# Minibinder design against a Pseudoalteromonas tail fiber assembly protein

The target was a tail fiber assembly protein from an unclassified Pseudoalteromonas.

Target sequence: MLLSGTLNGKKVCNIEASSDLITEVQKVELQKSVDRLCLRKKRNALISKYDWTQMPDAPLTQEQKVVWSEYRQALRDLPQQFEDIHDAVWPVAPNA

Starting binder: SNYKNEYESIREEGEEALETASPSELKEIKKEFNIRFLALIKMLVKFLEEEDEADEDFDDEELELAKEMYKSLDEFQEAFKEKIAAQ

All structures and outcomes described here were computational predictions, not measurements.

## V45F, E56P and F58N

Binder Val45, in helix 2, grazed target Leu30, Ser33, Val34 and Leu37. In the binder's loop, Glu56 and Phe58 made backbone hydrogen bonds to target Asn44 and Lys41 respectively, and Phe58 packed against target Leu37 and Lys41. For this variant, predicted affinity declined sharply. No reliable binding pose emerged, leaving no contacts to explain the loss.

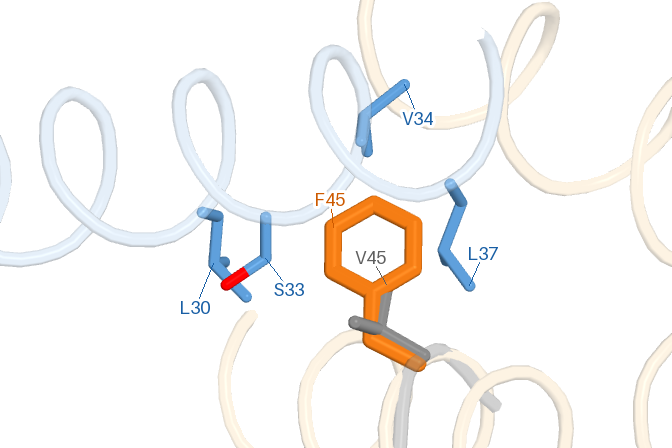
V45F laid onto the parent's pose, with the old side chain gray, the new one orange, and target Leu30, Ser33, Val34 and Leu37 blue. Throughout, dashed lines are the polar contacts of just the one model drawn; the text counts only contacts that most of the models share.

## D57N, F58A and L63Q

All three binder residues touched target Lys41, Asp57 through a salt bridge. Phe58 also lay against target Leu37, and Leu63, in helix 3, against Leu37 and Cys38. Under these changes, predicted affinity went far down. The binder could not be placed with confidence, perhaps because one patch had lost a charge and two hydrophobic side chains together.

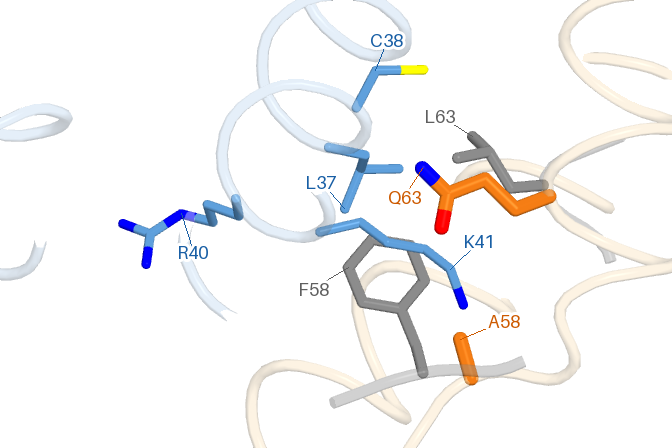
L63Q and F58A with target Leu37, Cys38, Arg40 and Lys41.

## K30F, E56G and D74Y

Binder Lys30 and Asp74 formed salt bridges with target Asp20 and Lys27 respectively, while the Glu56 backbone bonded to target Asn44. Placed in the parent, these changes seemed highly unfavorable to predicted binding. The pose was uncertain; removing two ion pairs or loosening the loop with glycine could have contributed.

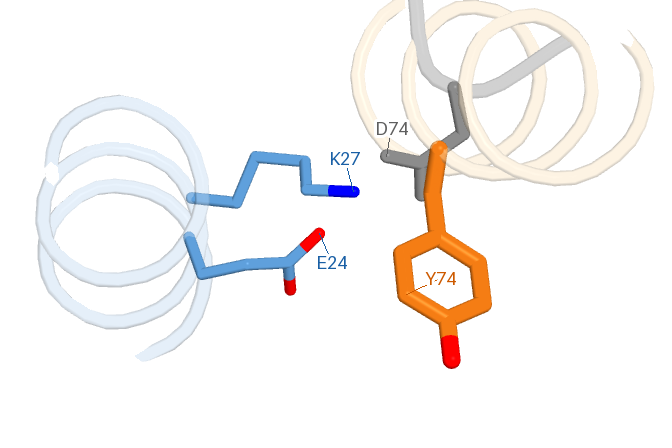
D74Y with target Glu24 and Lys27.

## D52Q, Y70R and L73W

Binder Asp52 paired with target Arg40 and hydrogen-bonded to Asn44. In helix 3, Tyr70 touched target Lys27, Leu30 and Gln31, and Leu73 touched the same lysine. For this variant, modelled affinity declined. Gln52 met target Leu37 and Arg40 without a salt bridge, Arg70 bonded to target Gln31, and Trp73 reached target Thr23, which binder Asn34 and Leu38 no longer touched. The new contacts apparently did not repay those lost.

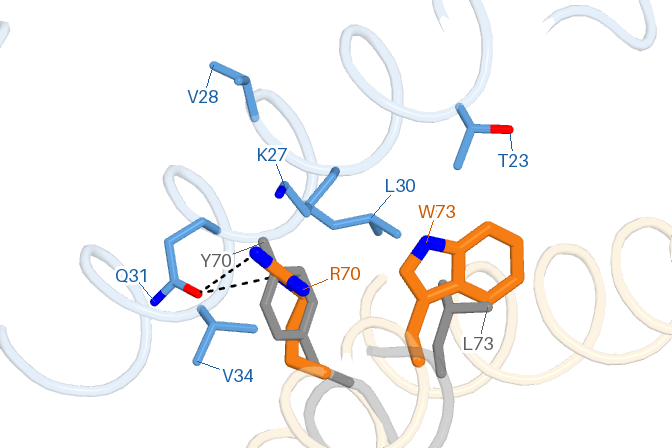
Y70R and L73W with target Thr23, Lys27, Val28, Leu30, Gln31 and Val34.

## L48I, L63Y and L73I

Binder Leu48 and Leu63 both rested on target Leu37, Leu63 also on Cys38 and Lys41, and Leu73 on target Lys27. Under these changes, computed affinity dropped steeply. There was no dependable pose to inspect, but beta-branched isoleucine suits helices less well than leucine, and tyrosine may have been too bulky.

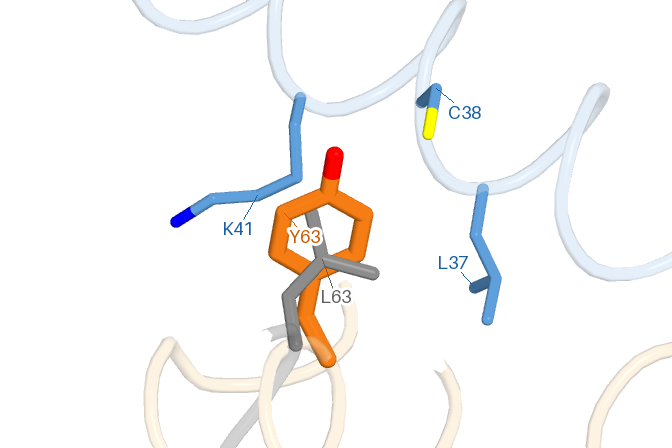
L63Y with target Leu37, Cys38 and Lys41.

## V45S, F58M and D60Q

Binder Val45 sat lightly over the target's hydrophobic stretch from Leu30 to Leu37. Phe58 covered target Leu37 and Lys41, and binder Asp60 formed a salt bridge with that lysine. In the parent, this combination appeared strongly unfavorable to predicted binding. No convincing complex was obtained, so weaker hydrophobic cover and the missing charge remained only possible causes.

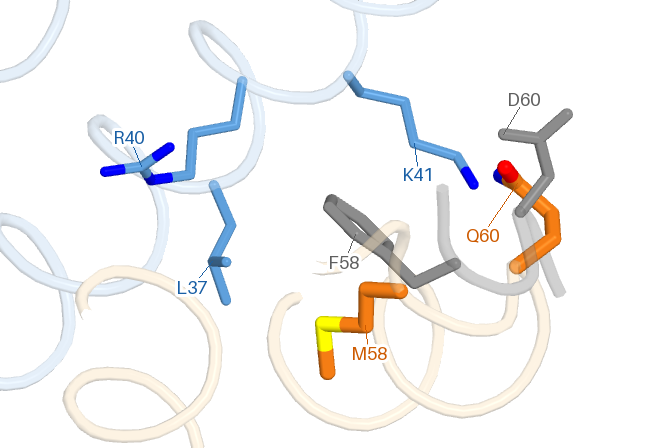
F58M and D60Q with target Leu37, Arg40 and Lys41.

## L38F and L48V

Along binder helix 2, Leu38 contacted target Thr23 and Gln26, and Leu48 contacted target Leu37. For this variant, predicted affinity declined greatly, and the pose was unresolved. Both variants with a beta-branched residue at position 48 had fared badly, hinting at a preference for leucine, though neither isolated that change.

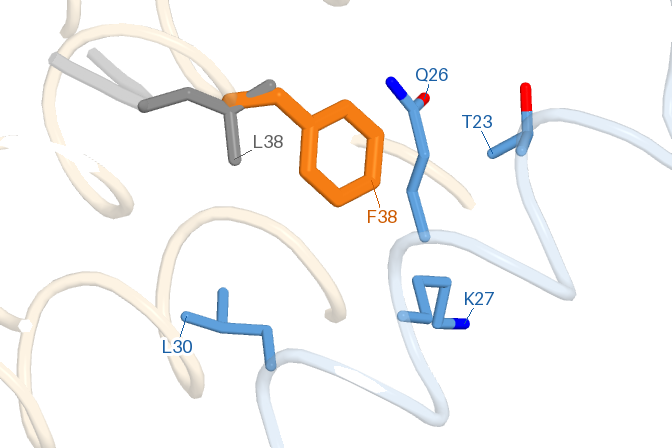
L38F with target Thr23, Gln26, Lys27 and Leu30.

## I41L, F58V and D74S

Binder Ile41 lay against target Leu30, Phe58 against target Leu37 and Lys41, and Asp74 paired with target Lys27. Under these changes, predicted affinity went up, and the variant became the parent.

Leu41 kept the Leu30 contact, and Ser74 hydrogen-bonded to target Lys27. Val58 gave up the ring's packing but kept the backbone bond to target Lys41, while binder Asp52 gained contact with target Leu37. Binder Tyr70 and Gln77 lost hydrogen bonds. These contacts did not readily explain the gain, but the ring at position 58 was evidently dispensable here.

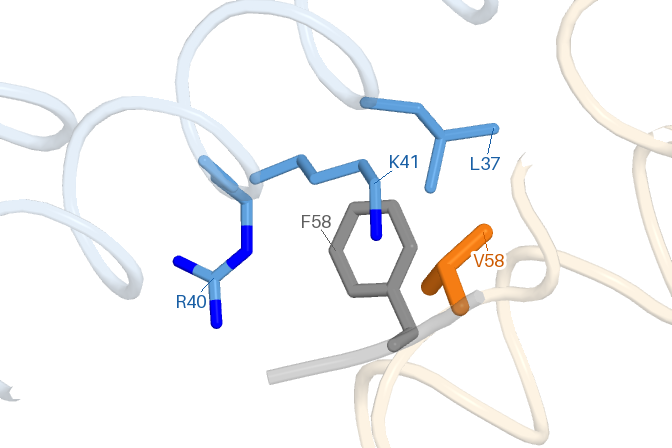
F58V with target Leu37, Arg40 and Lys41.

## D52G, D57N and L73V

Binder Asp52 and Asp57 formed salt bridges with target Arg40 and Lys41 respectively, and Leu73 touched target Lys27. Introduced into the new parent, these changes seemed very unfavorable to modelled binding. Gly52 offered only a backbone bond to Arg40, Asn57 merely brushed target Asn44, and Val73 retained its contact. Removing two acids opposite a basic patch was the likeliest cause.

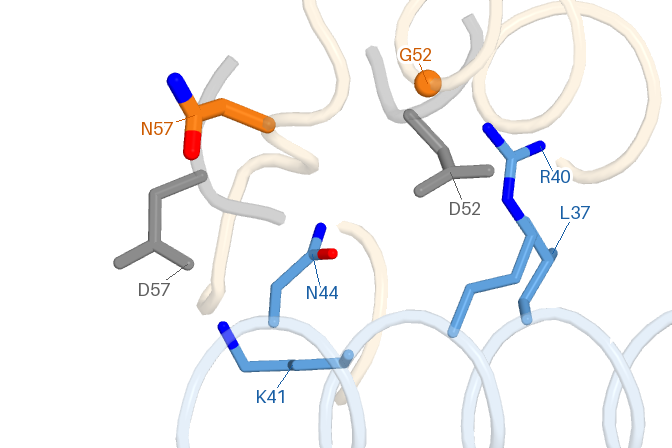
D52G and D57N with target Leu37, Arg40, Lys41 and Asn44.

## E51A and Y70A

Binder Glu51 had no consistent target contact, whereas Tyr70 leaned on target Lys27 and Gln31. For this variant, predicted affinity improved, and both changes were carried forward. Ala51 stayed out of contact, Ala70 only grazed Gln31, and binder Lys67 gained packing against target Val34. Removing the ring may have let helix 3 settle closer, and alanine favors helices, but neither change was tested alone.

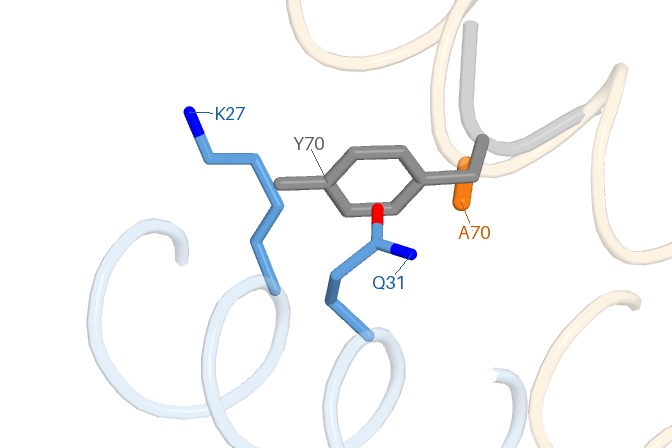
Y70A with target Lys27 and Gln31.

## K27Q, L41I and L73F

The binder's own Lys27 brushed target Glu16, while Leu41 touched target Leu30 and Leu73 touched target Lys27. Under these changes, computed affinity went down. Gln27 made no lasting contact, Ile41 stayed on Leu30, and Phe73 moved to target Thr23. The binder shifted, gaining a salt bridge to target Arg36 but losing one to Asp20 and a hydrogen bond to Gln26. The larger ring may have displaced that end of the interface.

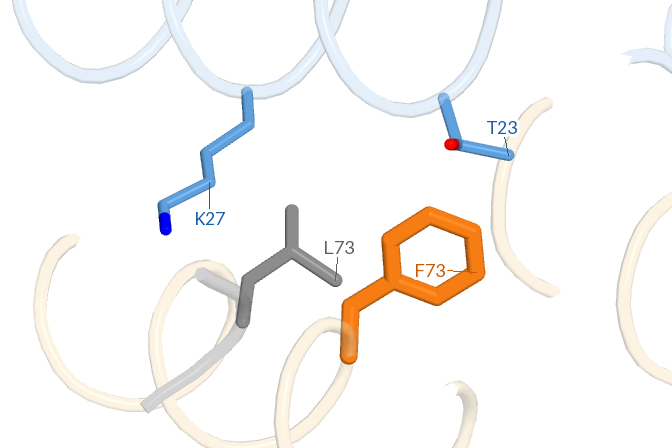
L73F with target Thr23 and Lys27.

## V58L, K67F and I84T

Binder Val58 bonded through its backbone to target Lys41, Lys67 lay along target Val34 and Cys38, and Ile84 had no regular partner. In the parent, these changes appeared markedly unfavorable to predicted binding. Leu58 kept the bond and Thr84 remained out of contact, but Phe67 only skimmed target Gln31. The pose moved, shedding contacts with target Asp20 and Thr23. Possibly a rigid ring could not reproduce the packing of lysine's flexible chain.

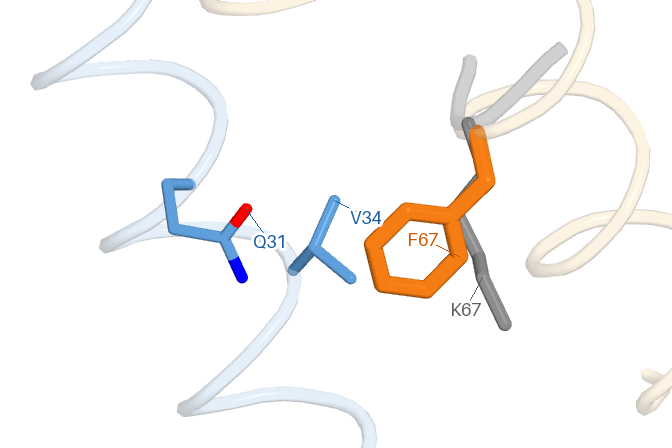
K67F with target Gln31 and Val34, the old binder laid onto the new pose.

## N34R, S74R and I84R

Binder Asn34 touched target Thr23, Ser74 hydrogen-bonded to target Lys27, and Ile84 lay outside the interface. For this variant, modelled affinity declined. Arg34 gained a salt bridge to target Asp20, Arg74 packed against target Lys27 and bonded to Gln31, and Arg84 found no partner. Binder Leu38 and Lys42 lost contacts with target Gln26. That loss, or the positive charge beside target Lys27, may have outweighed the new bridge.

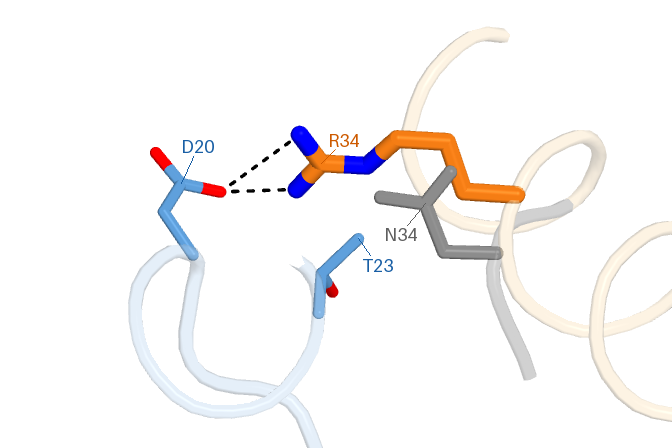
N34R with target Asp20 and Thr23.

## V45L, D52W and S74R

Binder Val45 rested on target Leu30, Asp52 touched target Leu37 and paired with Arg40, and Ser74 bonded to target Lys27. Under these changes, predicted affinity fell. Leu45 extended to target Val34, Trp52 spread over target Arg40, Lys41 and Asn44, and Arg74 again met target Lys27 and Gln31. Broader packing seemingly could not offset the lost salt bridge, the arginine at 74, or both.

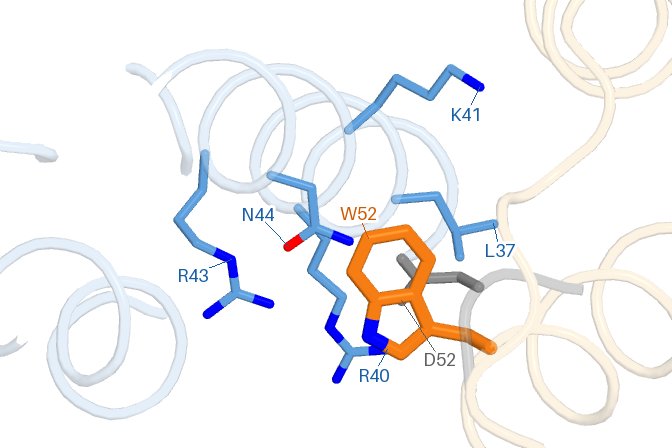
D52W with target Leu37, Arg40, Lys41, Arg43 and Asn44.

## E49M and K67L

Binder Glu49 hydrogen-bonded to target Ser33 and touched Leu37, while Lys67 spanned target Val34 and Cys38. Placed in the parent, the pair seemed unfavorable to computed binding. Met49 retained only Leu37 and Leu67 only Val34, and binder Lys42 lost its bond to target Gln26. The hydrophobic replacements probably sacrificed hydrogen bonding and reach without adding useful packing.

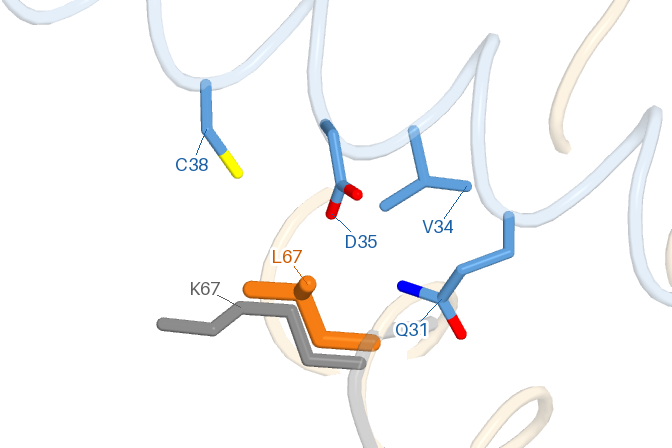
K67L with target Gln31, Val34, Asp35 and Cys38.

## I35E, E49K and D59S

Binder Ile35, in helix 2, and Asp59, in the loop, had no persistent contacts; Glu49 met target Ser33 and Leu37. For this variant, predicted affinity improved, making it the parent.

Lys49 formed a salt bridge with target Glu29, Ser59 grazed target Lys41, and Glu35 remained unengaged. The pose shifted, bringing binder Phe37, Leu38 and Leu41 onto target Lys27, Ile22 and Gln26 respectively. In exchange, binder Lys30, Asn34 and Leu41 left target Asp20, Thr23 and Leu30. The new ion pair plausibly favored this placement, although its effect was not isolated.

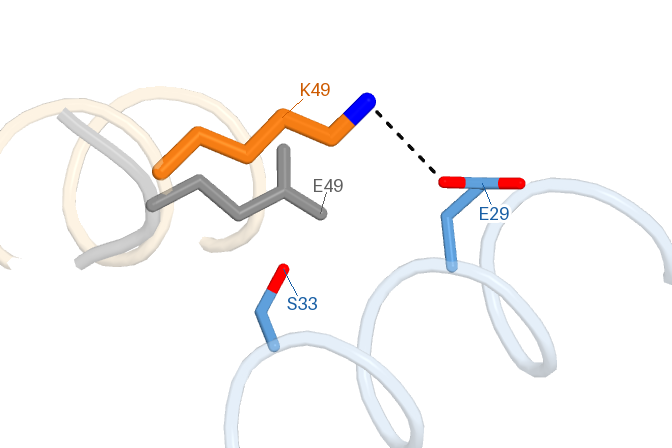
E49K with target Glu29 and Ser33, the old binder laid onto the new pose.

## N34L and F76I

Binder Asn34 now only brushed target Asp20, and Phe76 had no stable contact. Under these changes, predicted affinity held about steady, and the parent was retained. Leu34 lightly touched target Asp20 and Thr23, Ile76 stayed clear, and binder Lys30 regained its salt bridge to Asp20. Both positions seemed peripheral in this pose.

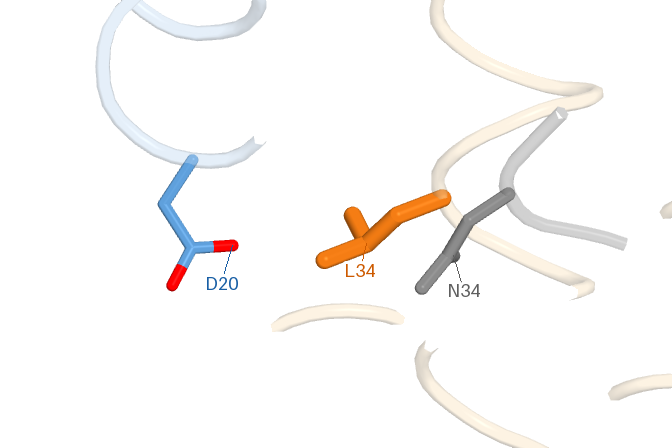
N34L with target Asp20.

## V45K, K49E and S74D

Binder Val45 sat against target Glu29 and Leu30, Lys49 paired with that glutamate, and Ser74 bonded to target Lys27. In the parent, these changes appeared unfavorable to predicted binding. Lys45 kept the same packing partners, but Glu49 put a negative charge near Glu29. Asp74 recovered the salt bridge to target Lys27 while sitting close to target Glu24, and binder Phe37 and Gln77 lost contacts with that lysine. Repulsion at the two acidic sites was a likely contributor.

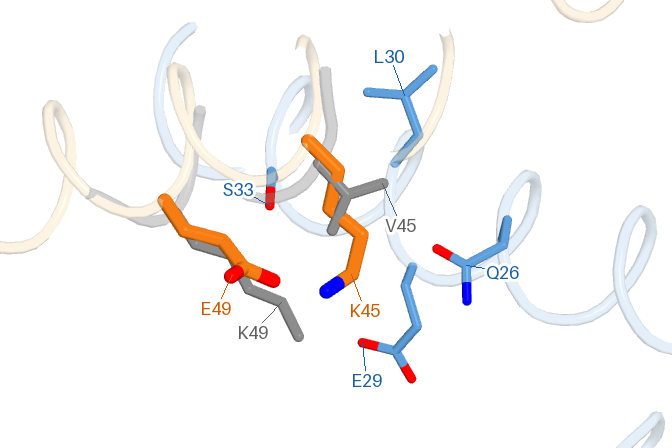
V45K and K49E with target Gln26, Glu29, Leu30 and Ser33.

## The resulting design

The best design was the I35E, E49K and D59S variant, which also inherited I41L, F58V, D74S, E51A and Y70A. Its predicted binding was far better than that of the starting binder, and its interface was modelled with confidence.

Final binder: SNYKNEYESIREEGEEALETASPSELKEIKKEFNERFLALLKMLVKFLKEADEADEDVSDEELELAKEMAKSLSEFQEAFKEKIAAQ

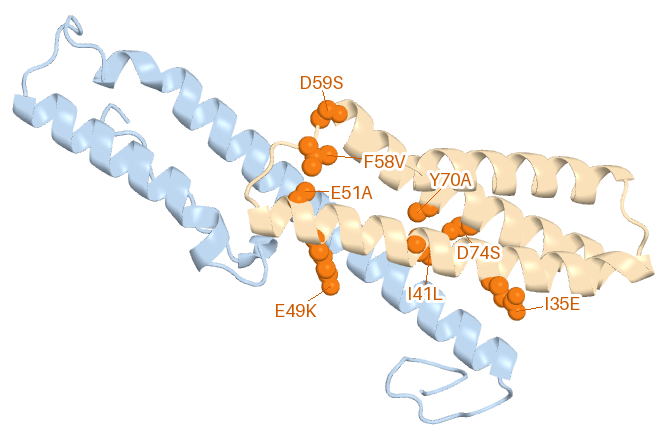
The whole final complex, with the target pale blue, the binder pale orange and side chains that differ from the start as orange spheres.

## What the predictions favored

Every variant combined changes, so preferences at single positions remained inferences. The clearest was for acids opposite the basic end of the target helix. Binder Asp52 paired with target Arg36 and Arg40, Asp55 with target Arg40 and Arg43, and Asp57 and Asp60 with target Lys41. Every variant that removed Asp52, Asp57 or Asp60 did worse. Valine sufficed at binder position 58, keeping the backbone bond to Lys41.

Over target Leu30, Val34 and Leu37, the predictions favored moderate aliphatic side chains at binder Val45, Leu48 and Leu63, together with the long chain of Lys67. Binder Phe37, Leu38, Leu41 and Lys42 covered the adjoining stretch of target Ile22, Thr23, Gln26 and Lys27. Where the target's charges were mixed, the preferred design had Lys49 opposite target Glu29, and neutral Ser74 and Gln77 bonding to target Lys27, with a small alanine nearby at position 70.

The predictions argued against acids close to target Glu24 or Glu29, arginine at binder position 74, and replacement of binder Leu73. They also gave no support to adding bulk for the sake of contact: every variant that introduced an aromatic residue lost predicted affinity, whereas two of the successful variants removed one.